A minibinder against a Bacteroidota MORN repeat protein

A tyrosine on a β-strand is the most distinctive residue of this site, a MORN repeat-containing protein's face where isoleucines, a methionine and a valine lie among charged and polar side chains. The target comes from Bacteroidota, and the binder is a helical miniprotein of 86 residues. All structures and binding effects described here were computed, and none was measured in an experiment.

Target sequence: MINRIMLLLVMLSGNLLYAQETDCKVLAPRISGIYRGECKNSLAHGKGIAQGIDMYEGEFKKGLPEGMGVYNWADGSYYEGYWRQGLRDGSGIMTFSPDSIVRGFWKADKYAGKEKIKQYEVTQSRYVARSSFSRTGNTPLQVKVKLTLGGVPNNTIQDFSMTYSSGEEFRLGTAYGIQNVTYPLTVRMQYRTWNVMRTVMTDVTFEFRINEPGSWDVNIQN

Starting binder: MSPRLRRLMERFLERFRREGPDSPGVRRDFAELAEAASEPRSASDALDFFVAFRRRMGRFNPEERRALMSFRSALFQAWAERRRRR

This is the structural model for those sequences.
């Protein structure tokens, strides 16, 4: 039993003791040729360096770039950053030449921008105690806004106005809805409401942007 | 990796540490290193050089490492170009 467990652990820890054998496979064609590094099940796995027409040094999983690594193209350009299943994916820096550097995020080898895109953001908030945003599904493309005061539907709303970058208004019970929207969606709301103690009328401003398509519930507590 | 190539790499890196990426001495040392590193070698010997270079970059600060990565990439380009022409 102990010898079988130790043999399994050696086999499961990869071929570290046998990683000096030459032919751990790298499945990405342009860096397939010679490999030096950690190996598991005859595939590059863990840290290593691979070279064919191009060169890659970094982390591998199941024969492919995975995790953090540097890829050098034969023309001198290079990428330093994250990889998934052989494709640039995550944060990184692409250097085409000393004067042409692109920083940001990649998704499946496609540049996705300088910063990770937020699903939503609040851009103005005045006299709102709390707000919450919940994505409830992929369809229909709509936003429902619910207003509460003291934990119940706010029935003290006066002079309500709402502007939005797309779609049509609809009402469902006490909710203010916008349906058939496109994204990014910007919504600006203005209204008057009593405070919780019902001693002062306040002029509320609330503005937000939603970037992720879907059905959204927005709850605003005054 | 040959003892001469290792000495040229260490000399380049030491001068880079003292004088920075724009020094004439660093440029001269780099030119000599690039010529030596581009000589015909097995792919395995070439990999030893690039691994050793990157391992030694670890003793430098982030700004220095970025500059050194550009040098390393130029060395690979030069080696790959000569390999393609053979």
């Amino acid at each position: 039993m102990i010898n079988r467990i130790m043999l399994l652990l050696v086999m499961l820890s990869g071929n570290l003791l046998y990683a000096q054998e030459t032919d751990c496979k790298v499945l990405a064609p342009r860096i397939s040729g010679i490999y030096r590094g950690e190996c598991k099940n005859s595939l590059a796995h863990g840290k290593g360096i691979a070279q064919g027409i191009d060169m890659y040094e970094g982390e591998f999983k199941k024969g492919l770039p995975e995790g953090m690594g540097v890829y050098n193209w034969a023309d001198g350009s290079y990428y330093e950053g994250y990889w998934r299943q052989g494709l640039r994916d995550g944060s990184g820096i692409m250097t085409f030449s000393p004067d042409s550097i692109v920083r940001g995020f990649w998704k499946a080898d496609k540049y996705a921008g300088k910063e990770k895109i937020k699903q939503y953001e609040v851009t103005q908030s005045r006299y709102v105690a709390r707000s919450s945003f919940s994505r409830t599904g992929n369809t229909p493309l709509q936003v429902k806004v619910k207003l509460t005061l003291g934990g119940v539907p706010n029935n003290t709303i006066q002079d309500f106005s709402m502007t939005y970058s797309s779609g049509e208004e609809f009402r469902l019970g006490t909710a203010y809805g916008i349906q058939n929207v496109t994204y990014p969606l910007t919504v600006r709301m203005q209204y008057r409401t009593w405070n919780v103690m019902r001693t002062v009328m306040t002029d509320v401003t609330f503005e937000f942007r939603i970037n992720e398509p879907g059905s959204w519930d927005v709850n605003i507590q005054n | 990796m040959s003892p001469r190539l290792r000495r040229l790499m260490e000399r380049f890196l030491e001068r880079f540490r003292r004088e920075g990426p724009d020094s004439p001495g660093v440029r001269r040392d780099f030119a000599e290193l690039a010529e030596a590193a581009s000589e015909p070698r097995s792919a395995s010997d070439a990999l030893d050089f690039f691994v050793a270079f990157r391992r030694r970059m670890g003793r430098f600060n982030p700004e220095e490492r970025r500059a050194l990565m550009s040098f390393r990439s130029a060395l690979f380009q030069a080696w790959a170009e000569r390999r393609r022409r053979r």

In the starting model, binder helix 3 lay across the target's I34, I49 and M55, with salt bridges from binder D48 to target R36 and from binder R54 to target E57. Helix 4 covered the target's V70, N72 and that tyrosine, Y78, and reached its neighbouring loops. Each round mutated the parent sequence, meaning the best design up to that point, and was compared with it. Mutations always refer to the binder.

Round 1. R41→E/A43→Q/R72→K/R83→A ranked lower than the parent sequence. Loop residue R41 had no stable contact, but A43 had rested on target I34, R72 had paired with target E57, and R83 had hydrogen-bonded to the backbone of target G52. Lysine keeps the charge with a shorter reach, while alanine cannot make a side-chain hydrogen bond. The model could not place the variant reliably, so the cost could not be traced to one mutation.

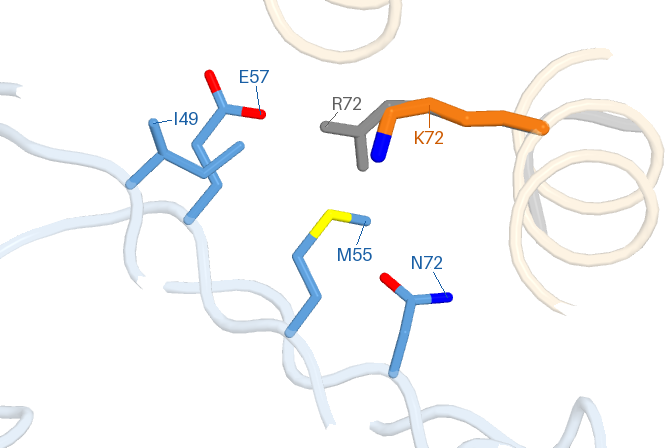
R72→K, overlaid on the parent's pose near target I49, M55, E57 and N72, with the old side chain gray, the new one orange and target residues blue. Only one of the repeated predictions is pictured each time, with dashes for its possible hydrogen bonds; the text follows the consensus of the predictions, so the two can differ.

Round 2. D48→P on its own also ranked lower. The helix 3 aspartate had formed a salt bridge with target R36, whereas the proline made no lasting contact and the binder sat differently. Proline removes both the charge and the backbone NH that a helix relies on, and either loss could have mattered.

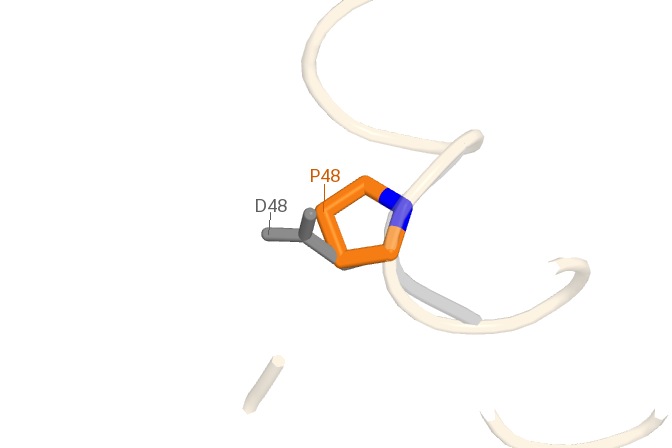
D48→P, with the old binder overlaid on the new pose and no target residue near enough to be drawn.

Round 3. R54→L/M69→R/F76→L ranked much lower, and its placement was uncertain. R54 had held target E57 by both side chain and backbone, M69 had lain against target V70 and Y78, and F76 had nestled among target Q51, D54, M55 and N72. The variant thus removed a charge pair, put a charge on a hydrophobic patch and shrank a well-surrounded ring, all plausible liabilities.

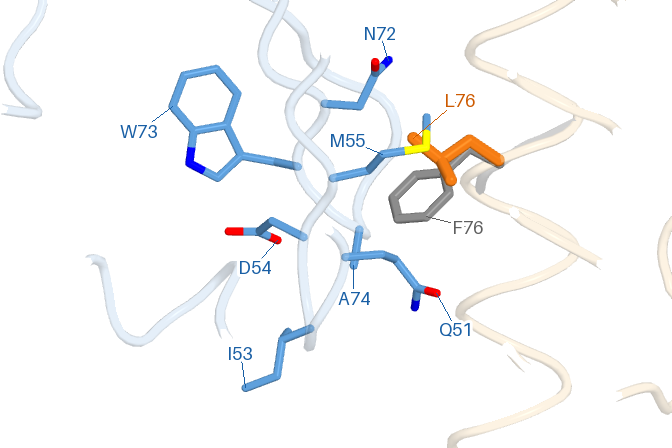
F76→L, overlaid on the parent's pose among target Q51, D54, M55, N72, W73 and A74.

Round 4. With L47→H/D48→M/Q77→D the design ranked far lower. L47 had covered target I34, I49 and Q51, a largely greasy spot that probably suits histidine less well. Methionine could not replace the salt bridge to target R36. Q77 had hydrogen-bonded to the backbone of target D75, where an aspartate would bring acid close to acid. No dependable pose emerged to test these explanations.

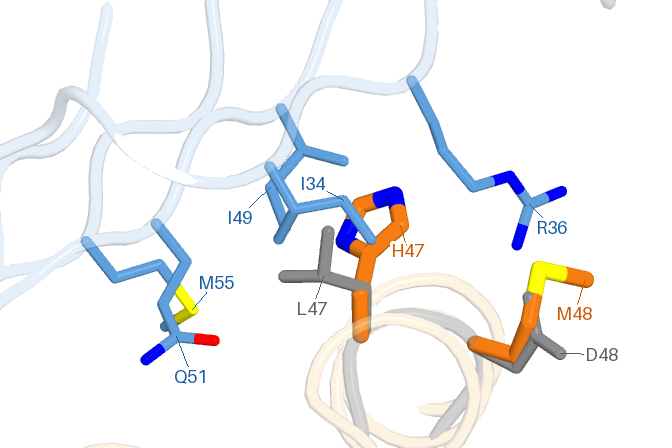
L47→H and D48→M, overlaid on the parent's pose beside target I34, R36, I49 and Q51.

Round 5. L47→F/F50→Y/M69→L/S73→D ranked about level with the parent sequence, which was retained. The binder had shifted, however. F47 left the leucine's patch for target K47, G48, E57 and G58, and position 50 moved from target M55 to I49. L69 and D73 lost their predecessors' contact with target Y78, the first merely grazing target N72 and the second target Q51 and M55. The tie therefore said little about how these side chains would fit the original arrangement.

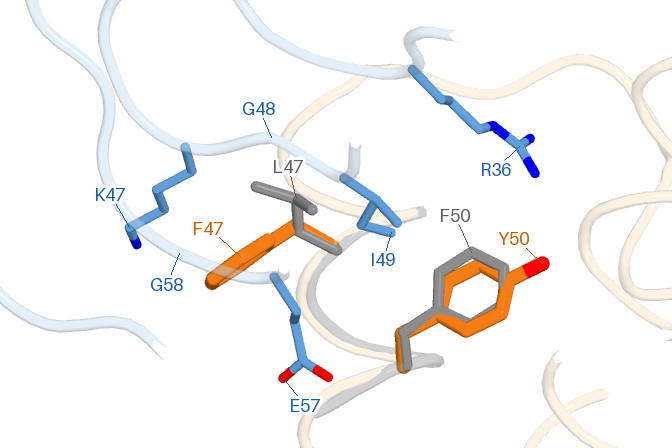
L47→F and F50→Y, with the old binder overlaid on the new pose near target K47, G48, I49, E57 and G58.

Round 6. A43→D/L47→V/M69→G ranked lower. The pose changed again, although D43 still met target I34 and V47 sat against target I34, R36 and I49. G69 only brushed target A74 and G76, leaving the methionine's packing on target V70 and Y78 unreplaced. That loss may have contributed, as may the weaker helix preference of all the incoming residues.

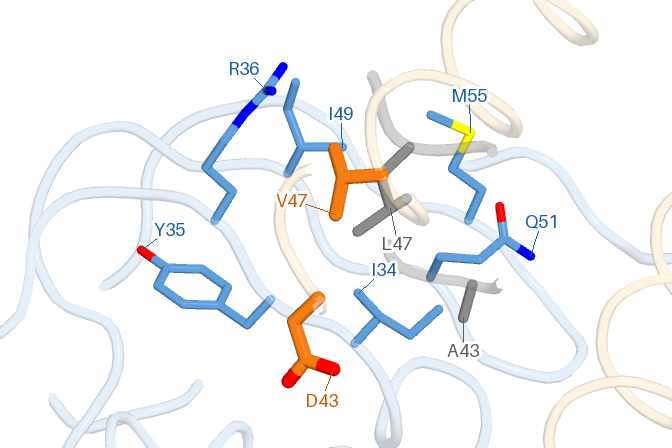
L47→V and A43→D near target I34, R36, I49 and Q51.

Round 7. F50→Y/Q77→E/R83→P fell to a much lower rank, with no trustworthy pose. Tyrosine added a hydroxyl to the ring that had packed on target M55. Glutamate lacks the amide donor with which Q77 could bond to the target D75 backbone, and proline removed the bond from R83 to target G52 while probably disturbing the end of helix 4.

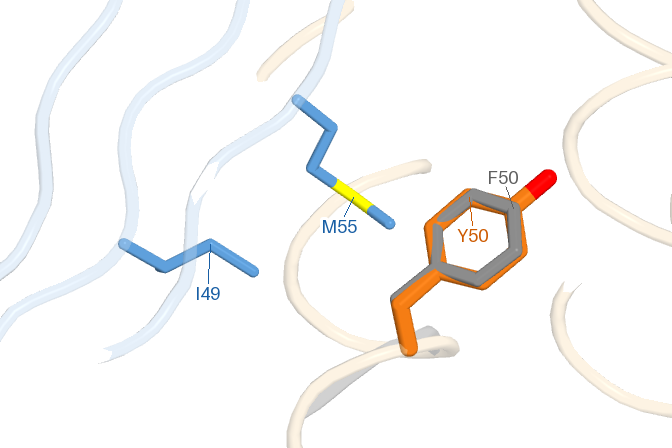
F50→Y, overlaid on the parent's pose next to target I49 and M55.

Round 8. D48→Y/R72→A/S73→T/Q77→P ranked far lower as well. It stripped away the partners of target R36 and E57 at positions 48 and 72, branched the serine that had bonded to target N72, and put proline inside helix 4 where the glutamine had met target D75 and G76. The model found no convincing placement, and the mutations could not be judged separately.

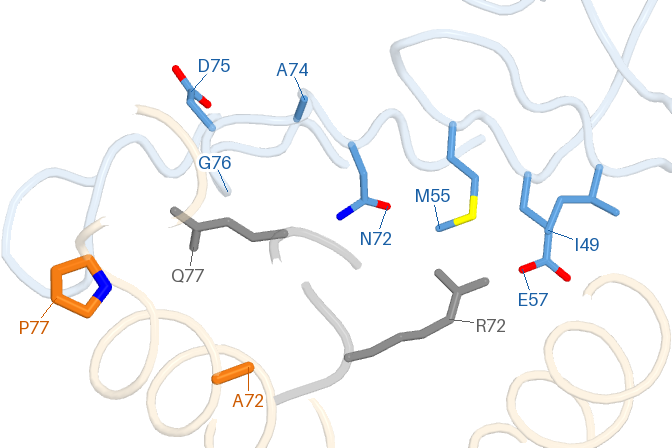
R72→A and Q77→P, overlaid on the parent's pose near target E57, N72, D75 and G76.

Round 9. F50→M/R72→H/R83→M ranked lower and likewise left the pose unresolved. A flexible chain replaced the ring on target M55. Histidine, short and mostly neutral, was presumably a poor substitute for arginine opposite target E57, and methionine could not donate the hydrogen bond that R83 had given to target G52.

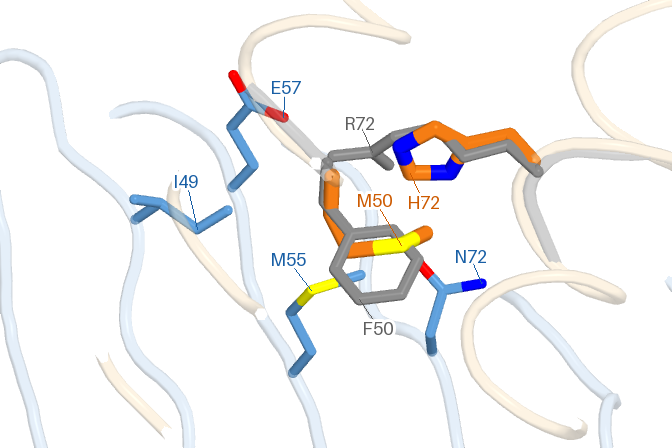
R72→H and F50→M, overlaid on the parent's pose beside target I49, M55, E57 and N72.

Round 10. V51→E alone ranked much higher and became the parent sequence. The helix 3 valine had simply packed on target I49. Glutamate kept that contact and reached target R36 to form a salt bridge, despite lying near the like charge of target E57. Binder F76 also gained contact with target A74. The predicted improvement probably reflects a side chain that can lay its carbons on the isoleucine and carry an acid toward the arginine, though glutamate's better helix preference may have helped too.

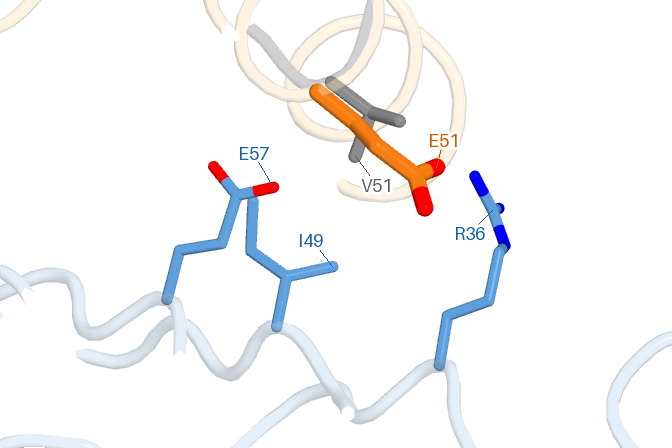
V51→E with target R36, I49 and E57.

Round 11. R54→M/Q77→A/R83→A ranked far below that new parent. Methionine preserved much of the bulk of R54 but not its salt bridge to target E57, and the alanines gave up hydrogen bonds to the backbones of target D75 and G52. The pose became unreliable, suggesting that these polar contacts mattered collectively.

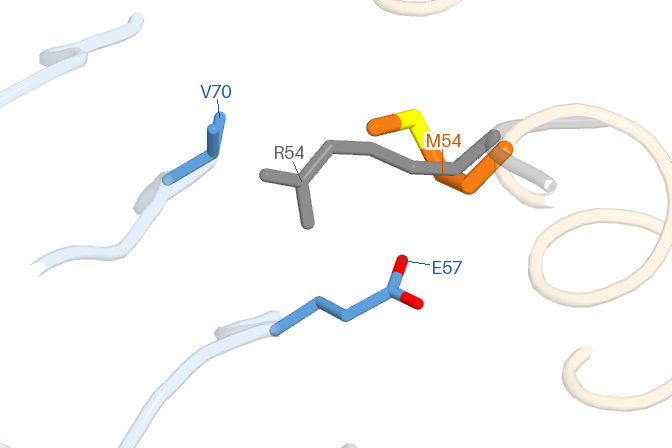
R54→M, overlaid on the parent's pose near target E57 and V70.

Round 12. P40→I/S73→A/A80→R ranked higher and was carried forward. Position 40, in a loop, had no steady contact before or after. A73 gave up the serine's hydrogen bond to target N72 but stayed against target Y78, to which binder S70 now hydrogen-bonded. Where A80 had only packed on target A74, R80 also lay along target I53 and bonded to its backbone. That extra reach is an attractive explanation, but it was not tested alone. Binder E51 meanwhile lost its salt bridge to target R36, so that bridge cannot be the whole story at position 51.

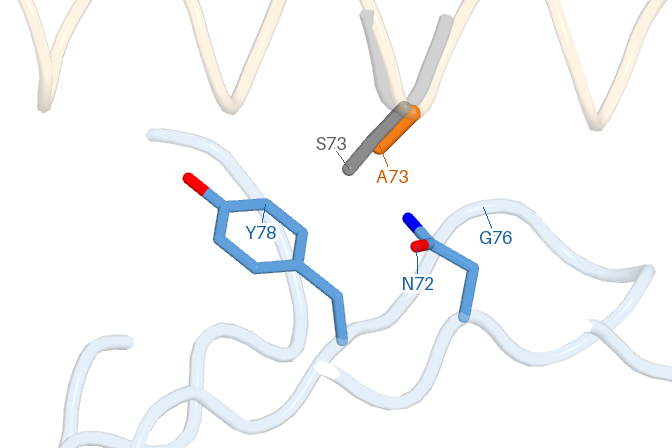
S73→A beside target N72, G76 and Y78.

Round 13. E51→R/R66→Y/S70→N ranked much lower, without a credible pose. Tyrosine removed the like-charge pairing between binder R66 and target R103, which might seem helpful. But the variant also reversed the charge over target I49, in the neighbourhood of target R36, and enlarged the serine that had hydrogen-bonded to target Y78. Either could have masked a benefit.

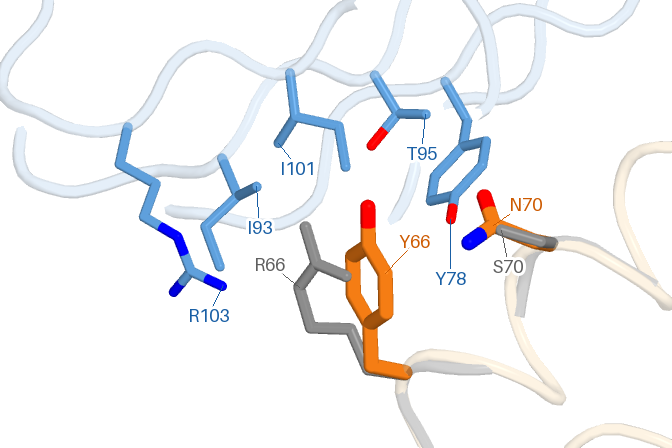
R66→Y and S70→N, overlaid on the parent's pose near target Y78, I93 and R103.

Round 14. L47→I/E51→R/R54→K/Q77→N ranked far lower, even though much of the packing survived. I47 kept target I34 and I49 and added target R36, A50 and Q51, while R51 still lay on target I49. N77 moved its hydrogen bond from the backbone of target D75 to that of A74. K54 touched target E57 but made neither the arginine's salt bridge nor its backbone bond. That loss and the charge reversal at 51 were the likeliest causes, and broader packing did not compensate.

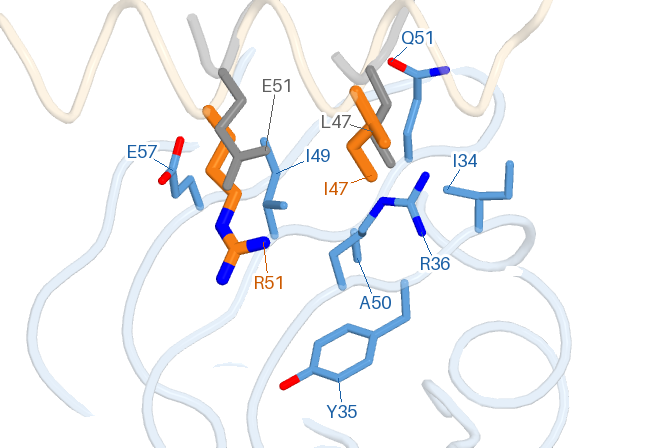
L47→I and E51→R among target I34, R36, I49, Q51 and E57.

Round 15. A43→S/A73→L/Q77→E/R80→Y produced another much lower rank, and the binder could not be placed with confidence. A43 had only skimmed target I34 and Q51, so the helix 4 mutations looked more consequential. Leucine may have crowded target Y78, glutamate again put an acid by target D75, and tyrosine replaced the arginine that had bonded to the target I53 backbone.

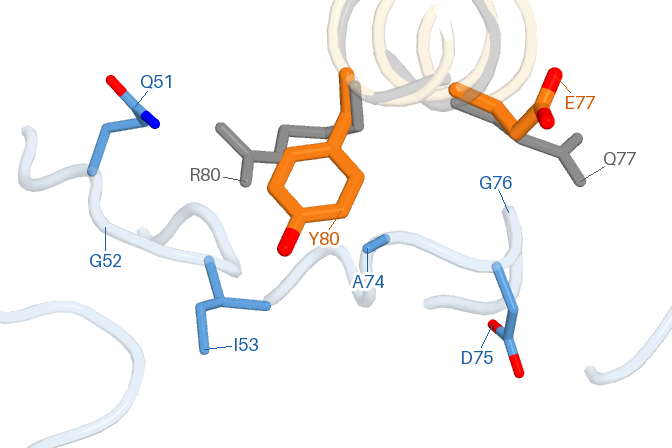
R80→Y and Q77→E, overlaid on the parent's pose near target G52, I53, A74, D75 and G76.

Round 16. The single mutation S70→D ranked far lower. The serine had hydrogen-bonded to target Y78, with a backbone bond joining the pair as well, and the aspartate left no well-defined pose. Helix 4 apparently passes too close to the tyrosine here to accommodate a larger, charged group, a reading consistent with the asparagine variant of round 13.

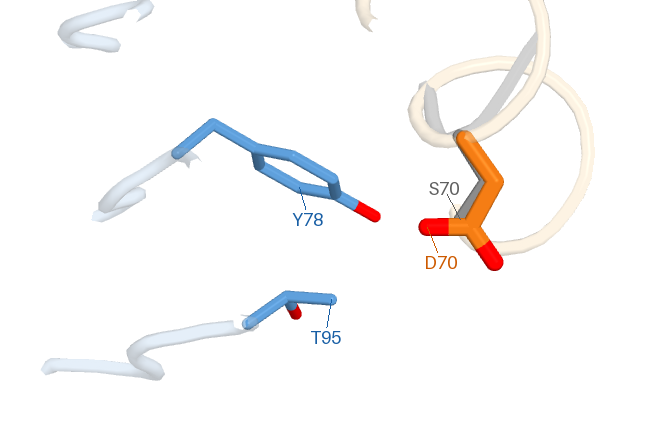
S70→D, overlaid on the parent's pose by target Y78 and T95.

Round 17. A34→L/A43→Q/A46→S/S70→G ranked higher and took over as the parent sequence. Binder position 34, on helix 2, stayed clear of the target. Q43 turned a glancing contact into packing on target I34 and Q51, with hydrogen bonds to the backbones of target Q51 and G52. S46 bonded to target Q51, where the alanine had made no steady contact. G70 kept the backbone bond to target Y78, suggesting that smallness mattered more than the serine hydroxyl. No one mutation could be credited, and Q43 had also appeared in the lower-ranked variant of round 1.

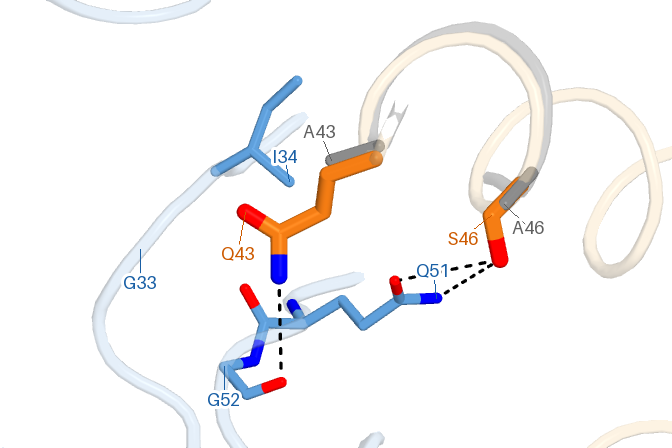
A43→Q and A46→S with target G33, I34, Q51 and G52.

Round 18. Q43→R/E51→H/R54→Y/F76→Q ranked much lower, with an indeterminate pose. It replaced the glutamine bonded to target Q51 and G52, the acid over target I49, and the arginine paired with target E57. It also put a polar amide in place of F76, which by now contacted target Q51, D54, M55, N72, W73 and A74. Any of these could have unsettled the interface.

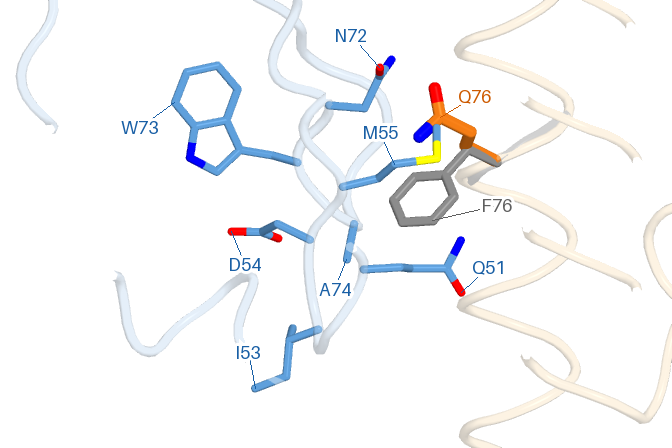
F76→Q, overlaid on the parent's pose among target Q51, D54, M55, N72, W73 and A74.

The best design was that of round 17, which ranked much higher than the start and had a confidently predicted interface. It carried A34→L/P40→I/A43→Q/A46→S/V51→E/S70→G/S73→A/A80→R.

Final binder: MSPRLRRLMERFLERFRREGPDSPGVRRDFAELLEAASEIRSQSDSLDFFEAFRRRMGRFNPEERRALMGFRAALFQAWRERRRRR

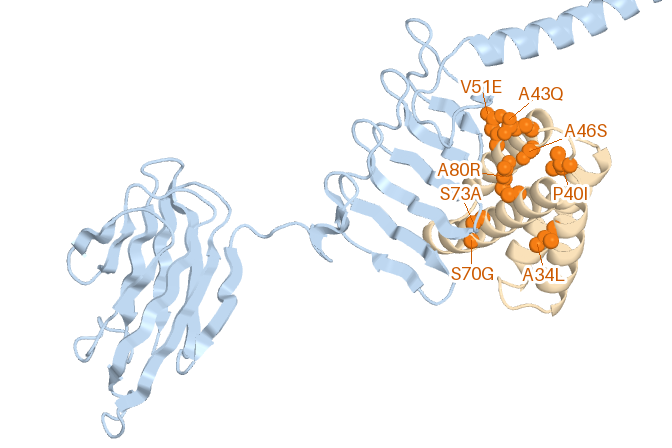
The final complex, with the target pale blue, the binder pale orange and side chains that differ from the start as orange spheres.

For this target, the predictions favor a hydrophobic centre edged by polar contacts. Binder L47, F50 and M69 covered the target's I34, I49, M55, V70 and Y78, and the ring of F76 sat between target M55 and the A74 loop. Helix 3 did best with acids at 48 and 51, on the side of target R36, and V51→E was the only improvement isolated to one mutation. Arginines at 54 and 72 suited target E57. Small residues at 70 and 73 let helix 4 lie against target Y78, while Q43, Q77 and R80 hydrogen-bonded to the target's backbone and S46 to its Q51.

The predictions argue against proline in the contacting helices, bulk or charge at 70, a basic residue at 51, an acid at 77, and replacing the arginines that face target E57, even with lysine. Of these warnings, only proline at 48 and aspartate at 70 were tested alone, and the rest are inferences from combined mutations.